# Fitting a minibinder to a helical face of a DUF3144 protein

A helix offers a binder a long, shallow surface, and this one mixes its chemistry. Greasy leucine, methionine and alanine side chains lie among serines, threonines, an asparagine and an aspartate. A binder has to cover the nonpolar patches without stranding the polar groups, which give up their water when they are buried.

The target was a DUF3144 domain-containing protein from Chromobacterium, possibly a single domain of it, and the binder was a 93-residue minibinder.

Target sequence: MTSPSTLAKPPPAPSQEQQRLLSQTLDACAMAFNCFALLRSTLTALQSQTPPASHQYLLADLSIQVLDDYAARFQHLYAEVQQAPLEAVSETVTTEIPGA

Starting binder: MSEFVRRVEELRRRLEEGEASPEEVLRELERVMEEFRRAYRGSKLARHYEEPFREKAEEAKRAESPLEARRSVLGLLFMAKLMIILVERVEEQ

The predicted pose of the binder on its target:
Amino acid sequence: MTSPSTLAKPPPAPSQEQQRLLSQTLDACAMAFNCFALLRSTLTALQSQTPPASHQYLLADLSIQVLDDYAARFQHLYAEVQQAPLEAVSETVTTEIPGA
Amino acid sequence: MSEFVRRVEELRRRLEEGEASPEEVLRELERVMEEFRRAYRGSKLARHYEEPFREKAEEAKRAESPLEARRSVLGLLFMAKLMIILVERVEEQ
Repeated sequence: MTSPSTLAKPPPAPSQEQQRLLSQTLDACAMAFNCFALLRSTLTALQSQTPPASHQYLLADLSIQVLDDYAARFQHLYAEVQQAPLEAVSETVTTEIPGA
Repeated sequence: MSEFVRRVEELRRRLEEGEASPEEVLRELERVMEEFRRAYRGSKLARHYEEPFREKAEEAKRAESPLEARRSVLGLLFMAKLMIILVERVEEQ
């Protein structure tokens, strides 16, 4: 019964090598999230001791905006990586079986 | 050199090598950070880091799988290590 394995090579669940690479990518994203949170806290601590009109305050504010932008980029990457094997697996049954 | 950093690095090693569960490491890390905060209770920077650490620790407790828990606690260990280093450098000048 099976679908002839020759027809659809099920991309299997990611190979052990691919699973390792995906896991390493998620680990790096998690480290980045925490690094950005740390830097954000450090910049807000500096702002709390700095006059709001000062150049230092404004530079910290710009840096926070940059951090927030990159944090969003890593959140998007994290979500995509978490979904990649799931999308392949959960959608294999639906439509692409060529005539079996 | 720092004893706090050494303790955090040992927790990271144990988690990476499977010698301790993410939940166990998180509890130990929270103890390390409580001791750290007491040692640096006069530090404005250490106080400023308290809530961000707590928020991330609570996120780690909400992990929905063992792999997600491990990943979250590894990230938290990294953040805690850097928090300790920064506070120590700022306060020991």

All the structures and outcomes here were computed, with each predicted complex judged at its interface, and none was measured. Each variant was compared with the parent sequence, meaning the best design up to that point.

## The polar contacts and their neighbours

The binder met the target through its third and fourth helices. The first variant was K56Q+R71K. Binder K56, on helix 3, had rested against target N34. Binder R71, on helix 4, had formed a salt bridge with target D27 while lying across L26, A30 and Y78.

By the model's reckoning, this variant was a weaker binder than the parent sequence. It had no reliable binding pose, so its contacts could not be read. Lysine keeps the positive charge but lacks arginine's broad, flat guanidinium group, which may have mattered, although K56Q could equally have been responsible.

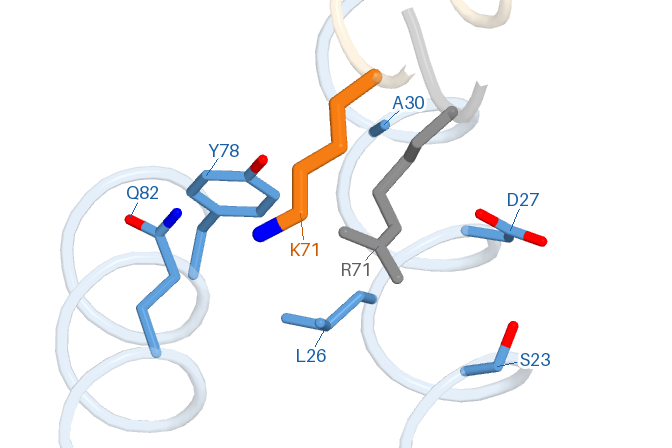
Binder R71K is shown near target S23, L26, D27, A30, Y78 and Q82, with the old side chain gray, the new one orange and the target's residues blue. The close-ups each come from a single predicted structure, whose polar contacts are dashed; the text follows the consensus of the predictions, so the two can differ.

Y49W+M79Q changed both helices. Binder Y49 had lain against target L38 and S41 and hydrogen-bonded to T42, while binder M79 had touched N34.

Against the target, the pair made for a worse predicted binder, with no dependable placement. Tryptophan is bulkier than tyrosine and has no hydroxyl, so it may have lost the bond to T42. Glutamine also made position 79 more polar.

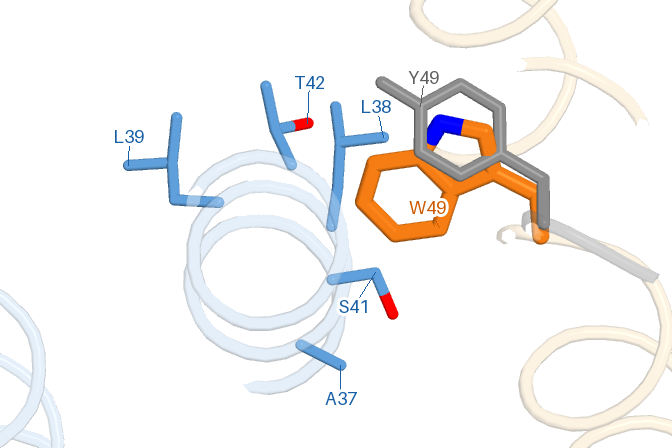
Binder Y49W, laid onto the parent's pose, is shown with target A37, L38, L39, S41 and T42.

In R71E+F78Y, the binder's salt-bridging arginine became glutamate, and its F78, which had leaned on target M31, gained a hydroxyl.

The prediction was that this variant bound less well, and its position on the target was uncertain. Putting a negative charge beside target D27 would be expected to turn attraction into repulsion, though the tyrosine's share was unknown.

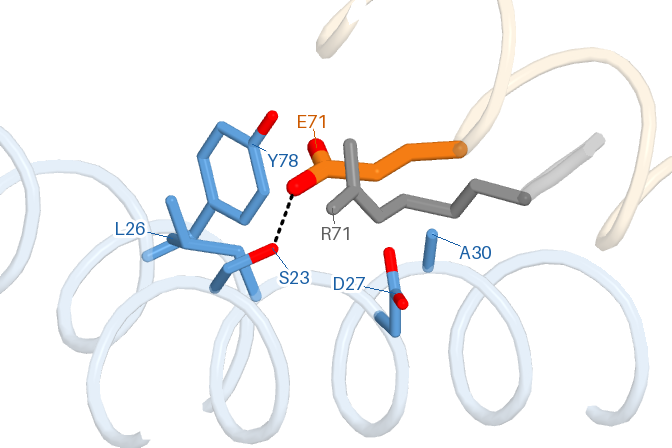
Binder R71E is shown with target S23, L26, D27, A30 and Y78.

## Helix 4 along the target's face

L76I+M79A altered two binder residues near target N34. L76 had only grazed it, whereas M79 had sat firmly against it.

The model rated this variant below the parent sequence and could not place it with confidence. Alanine may have left a gap where methionine had been, and isoleucine, which branches close to the backbone, is somewhat less comfortable in a helix than leucine.

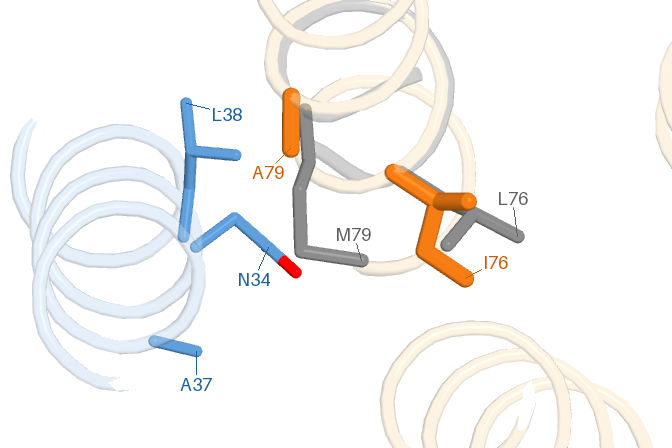
Binder M79A and L76I, laid onto the parent's pose, are shown with target N34, A37 and L38.

R71G+F78Y removed the binder side chain that had reached target L26, D27, A30 and Y78, and again put tyrosine in place of the phenylalanine beside M31.

These substitutions made for poorer computed binding, without a trustworthy pose. Glycine can supply neither a salt bridge nor side-chain packing, and its flexibility tends to loosen helices. Either effect could have contributed.

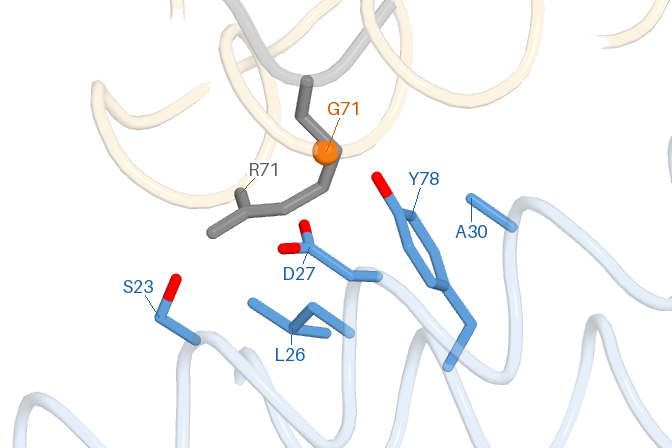
Binder R71G is shown with target S23, L26, D27, A30 and Y78.

R70F+F78Y left binder R71 in place. It replaced the neighbouring R70, which had only brushed target D27, along with the F78 that covered M31.

This variant was predicted to bind worse, and no clear pose emerged. F78Y had now appeared in three weaker variants, suggesting that a hydroxyl was unwelcome beside the nonpolar M31. It was never tested alone, however, and R70F also removed a positive charge near D27.

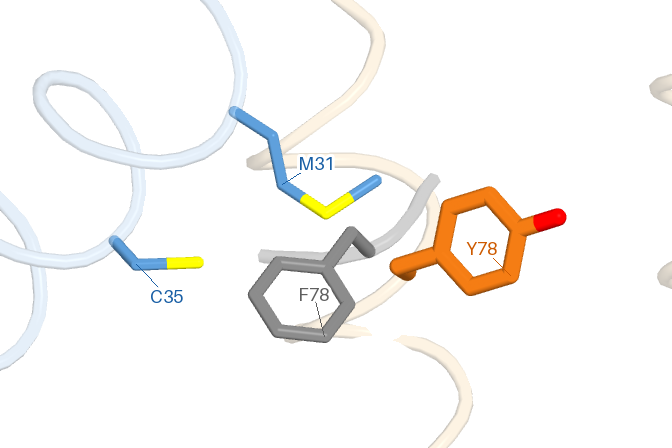
Binder F78Y is shown with target M31 and C35.

R71F+M83W brought aromatic rings to two points on helix 4. Binder R71 had paired with target D27, and binder M83 had nestled against L38.

In the model's estimate, the variant was weaker than the parent sequence, and its docking was unresolved. Phenylalanine cannot pair with a carboxylate, and a rigid tryptophan may have fitted poorly where a pliable methionine had been.

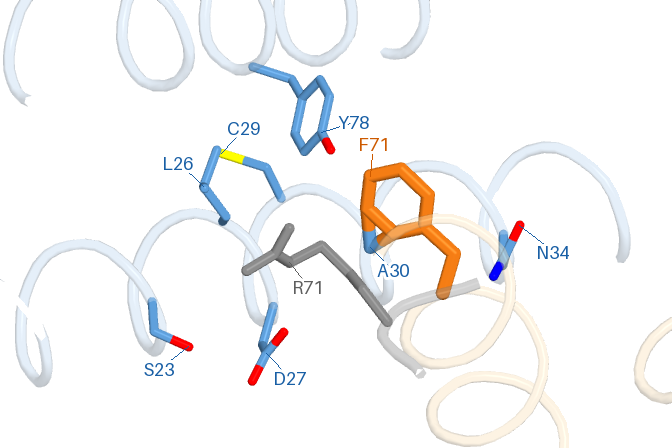
Binder R71F is shown with target S23, L26, D27, C29, A30, N34 and Y78.

F78S+M79I changed adjacent binder residues, which had covered target M31 and N34 respectively.

The result was a worse predicted binder with no settled pose. Serine is probably too small and polar to replace a ring against M31, and isoleucine lacks methionine's reach. The starting design remained the parent sequence.

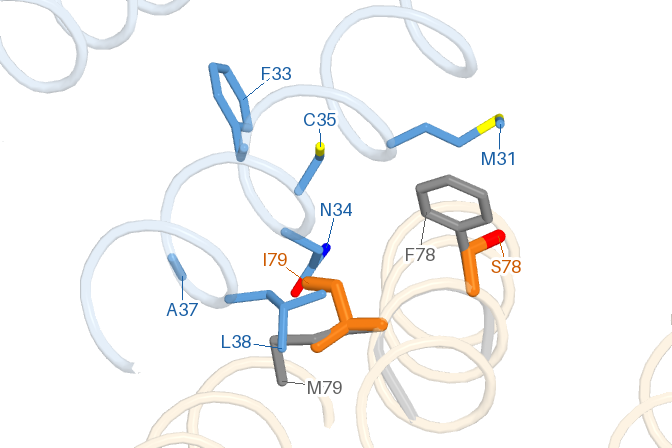
Binder M79I and F78S, laid onto the parent's pose, are shown with target M31, F33, N34, C35, A37 and L38.

## The middle of the interface, from target A30 to S41

P52L+G75A substituted one residue in each helix. Binder P52 had touched target S41, and binder G75 had made only glancing contact with A30 and N34.

Here the variant was predicted to bind far better. L52 settled against target A37, while A75 fitted against A30 and M31 and made a backbone hydrogen bond with N34. Binder K56 gained a hydrogen bond to N34 as well. Binder H48 lost its bond to T44, and L86 eased away from L38.

Proline and glycine are both poor helix formers, so the replacements probably steadied the helices while adding nonpolar surface opposite the target's small alanines. Their separate contributions could not be told apart. P52L+G75A became the parent sequence.

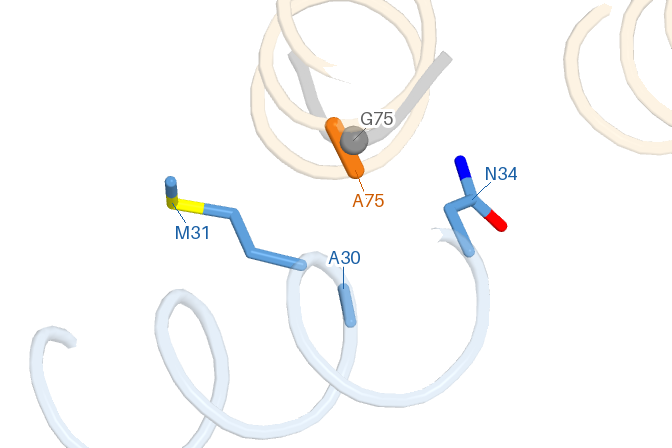
Binder G75A is shown with target A30, M31 and N34.

## The two ends and the centre of the contact

R71F+L86Y changed both ends of helix 4's contact. In the new parent, binder R71 hydrogen-bonded to target S23, alongside its salt bridge to D27 and its packing on L26 and A30. Binder L86 only skimmed L38 and T42.

By the model's account, this variant was far weaker than the parent sequence, and it lacked a credible pose. Losing arginine's polar contacts was the likelier cause, given how little L86 had touched, but tyrosine's added bulk could not be excluded.

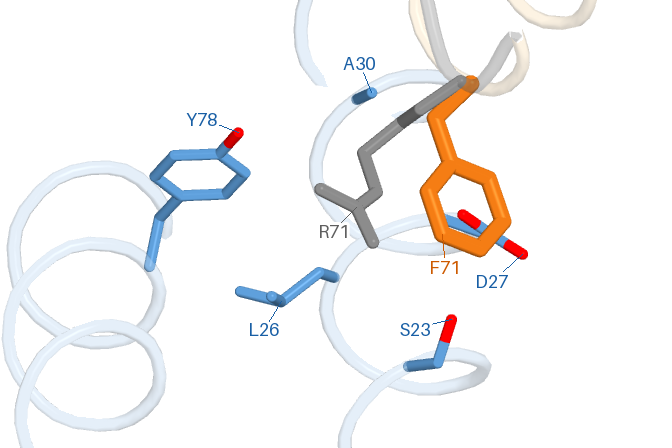
Binder R71F, laid onto the parent's pose, is shown with target S23, L26, D27, A30 and Y78.

L45Y+L52F placed two rings on helix 3. Binder L45 had been in faint contact with target A45, and binder L52 had sat against A37.

The pair made for a much worse predicted binder that could not be positioned reliably. A nearby alanine leaves room for a partner, but only so much, and the rings may have pushed the helices apart.

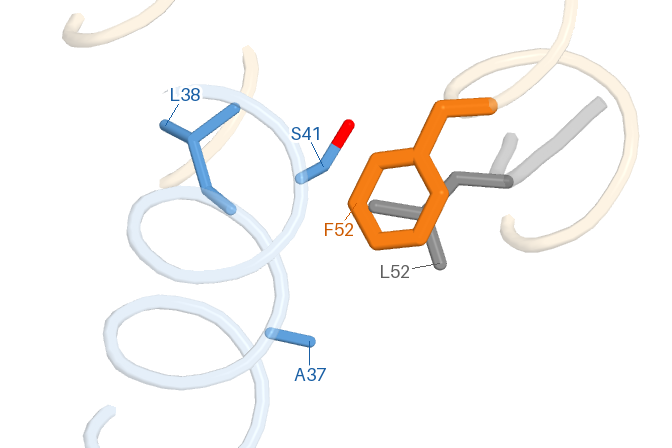
Binder L52F is shown with target A37, L38 and S41.

K56Q+R71E replaced two positive binder residues. K56 had been hydrogen-bonded to target N34, and R71 had engaged S23, L26, D27 and A30.

This variant was computed to bind far less well, with no convincing pose. Repulsion from D27 was again plausible. Glutamine can hydrogen-bond to asparagine, but it is shorter than lysine and might not have reached.

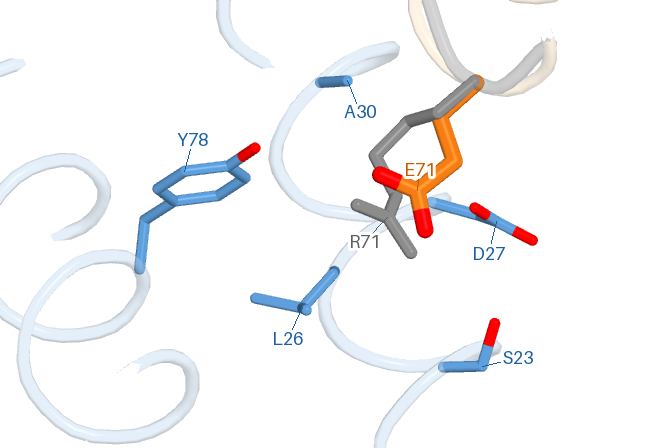
Binder R71E, laid onto the parent's pose, is shown with target S23, L26, D27, A30 and Y78.

A75Q+L82I altered binder A75, which had been tucked against target A30, M31 and N34, and binder L82, which had rested on L38.

The model judged the variant much weaker than the parent sequence and left its placement in doubt. With the backbone so close to the target at position 75, there was probably little room for glutamine. The effect of L82I could not be separated out.

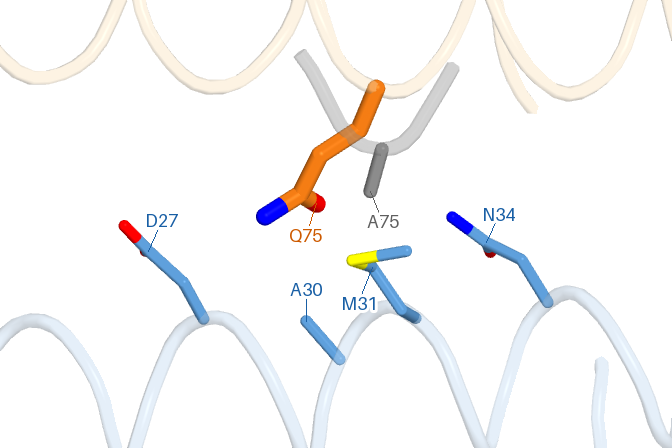
Binder A75Q is shown with target D27, A30, M31 and N34.

R71W+M79Q exchanged the binder arginine that held target S23 and D27, together with the methionine that in this parent spanned N34 and L38.

These changes gave a far worse predicted binder, and no pose could be trusted. Tryptophan offers a flat surface but no charge for D27, while glutamine would be a poorer partner than methionine for the greasy L38.

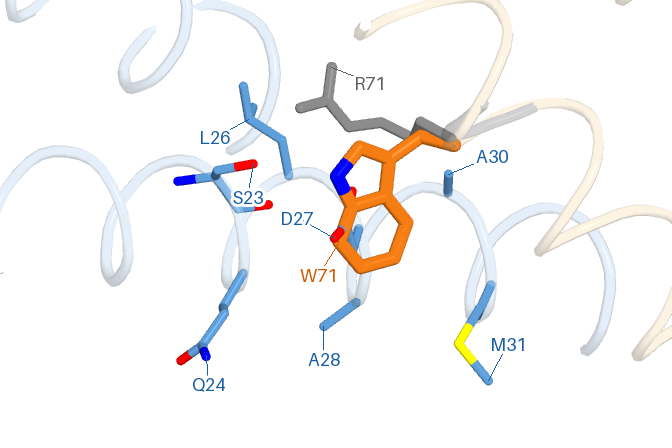
Binder R71W, laid onto the parent's pose, is shown with target S23, Q24, L26, D27, A28, A30 and M31.

A75T+M83I introduced two branched side chains. Binder A75 had fitted against target A30, M31 and N34, and binder M83 against L38.

The variant was expected to bind much more weakly, and its pose was undetermined. Even threonine may have been too large at position 75, and both new residues favor helices less than those they replaced.

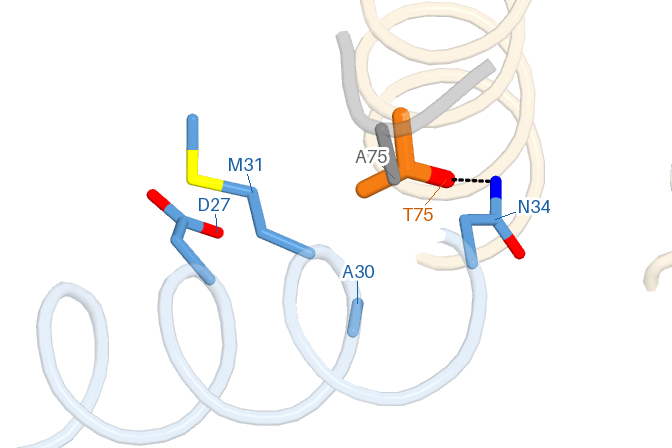
Binder A75T is shown with target D27, A30, M31 and N34.

## Around target L38 and S48

K44E+L82D added two acidic residues. Binder K44 had made no consistent contact with the target, while binder L82 had lain against L38.

By the model's reckoning, this variant was a stronger binder than the parent sequence. E44 hydrogen-bonded to target S48, and binder H48 gained a backbone hydrogen bond with S41. D82 kept only slight contact with L38, and binder M79 lost its packing there.

A carboxylate is a good acceptor for a serine hydroxyl, so the new bond may have helped secure this end of helix 3. The contacts did not explain any benefit from D82, which may simply have been tolerated. Both substitutions were carried forward.

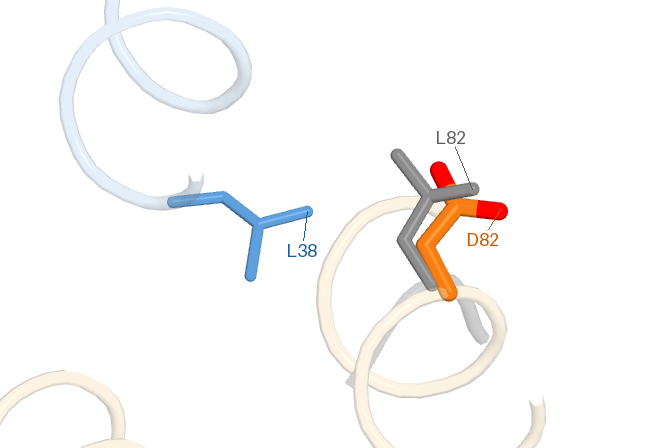
Binder L82D is shown with target L38.

## What the target wants from a binder

The best design overall carried K44E+P52L+G75A+L82D. It was predicted to bind far better than the starting design, and its interface was modelled with confidence.

Final binder: MSEFVRRVEELRRRLEEGEASPEEVLRELERVMEEFRRAYRGSELARHYEELFREKAEEAKRAESPLEARRSVLALLFMAKDMIILVERVEEQ

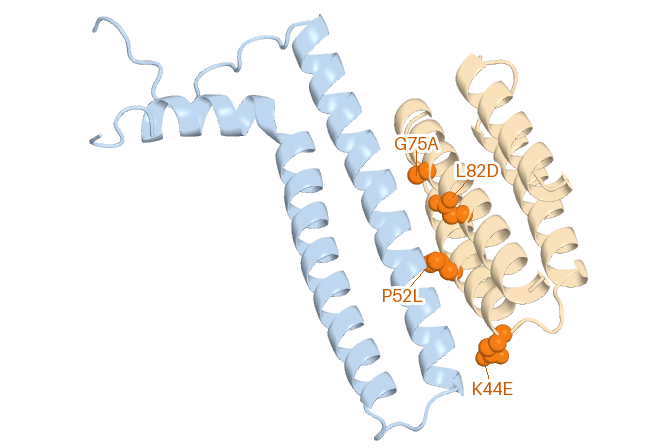
The whole final complex is shown with the target pale blue, the binder pale orange and the side chains that differ from the start as orange spheres.

The predictions favored helix-forming, nonpolar residues of the right size at the centre: binder L52 against target A37, and the small A75 against A30 and M31. Around them, binder F78 covered target M31, M79 met N34 and M83 met L38. Binder L45, H48 and Y49 covered the target's stretch from L38 to A45, with Y49 also hydrogen-bonding to T42. Position 82 did not need to be hydrophobic.

The target's polar groups were best served by matched partners: binder R71 for S23 and D27, K56 for N34, and E44 for S48. Every variant that replaced R71 was predicted to be weaker, even the one that kept its charge.

The predictions argued against proline at binder position 52 together with glycine at 75, against anything larger than alanine at 75, and against an acid facing target D27. Variants with new aromatic rings, or with replacements for binder F78, M79 or M83, also fared worse. Because substitutions always came in pairs, these preferences are inferences, firmest where the same position gave the same answer with different partners.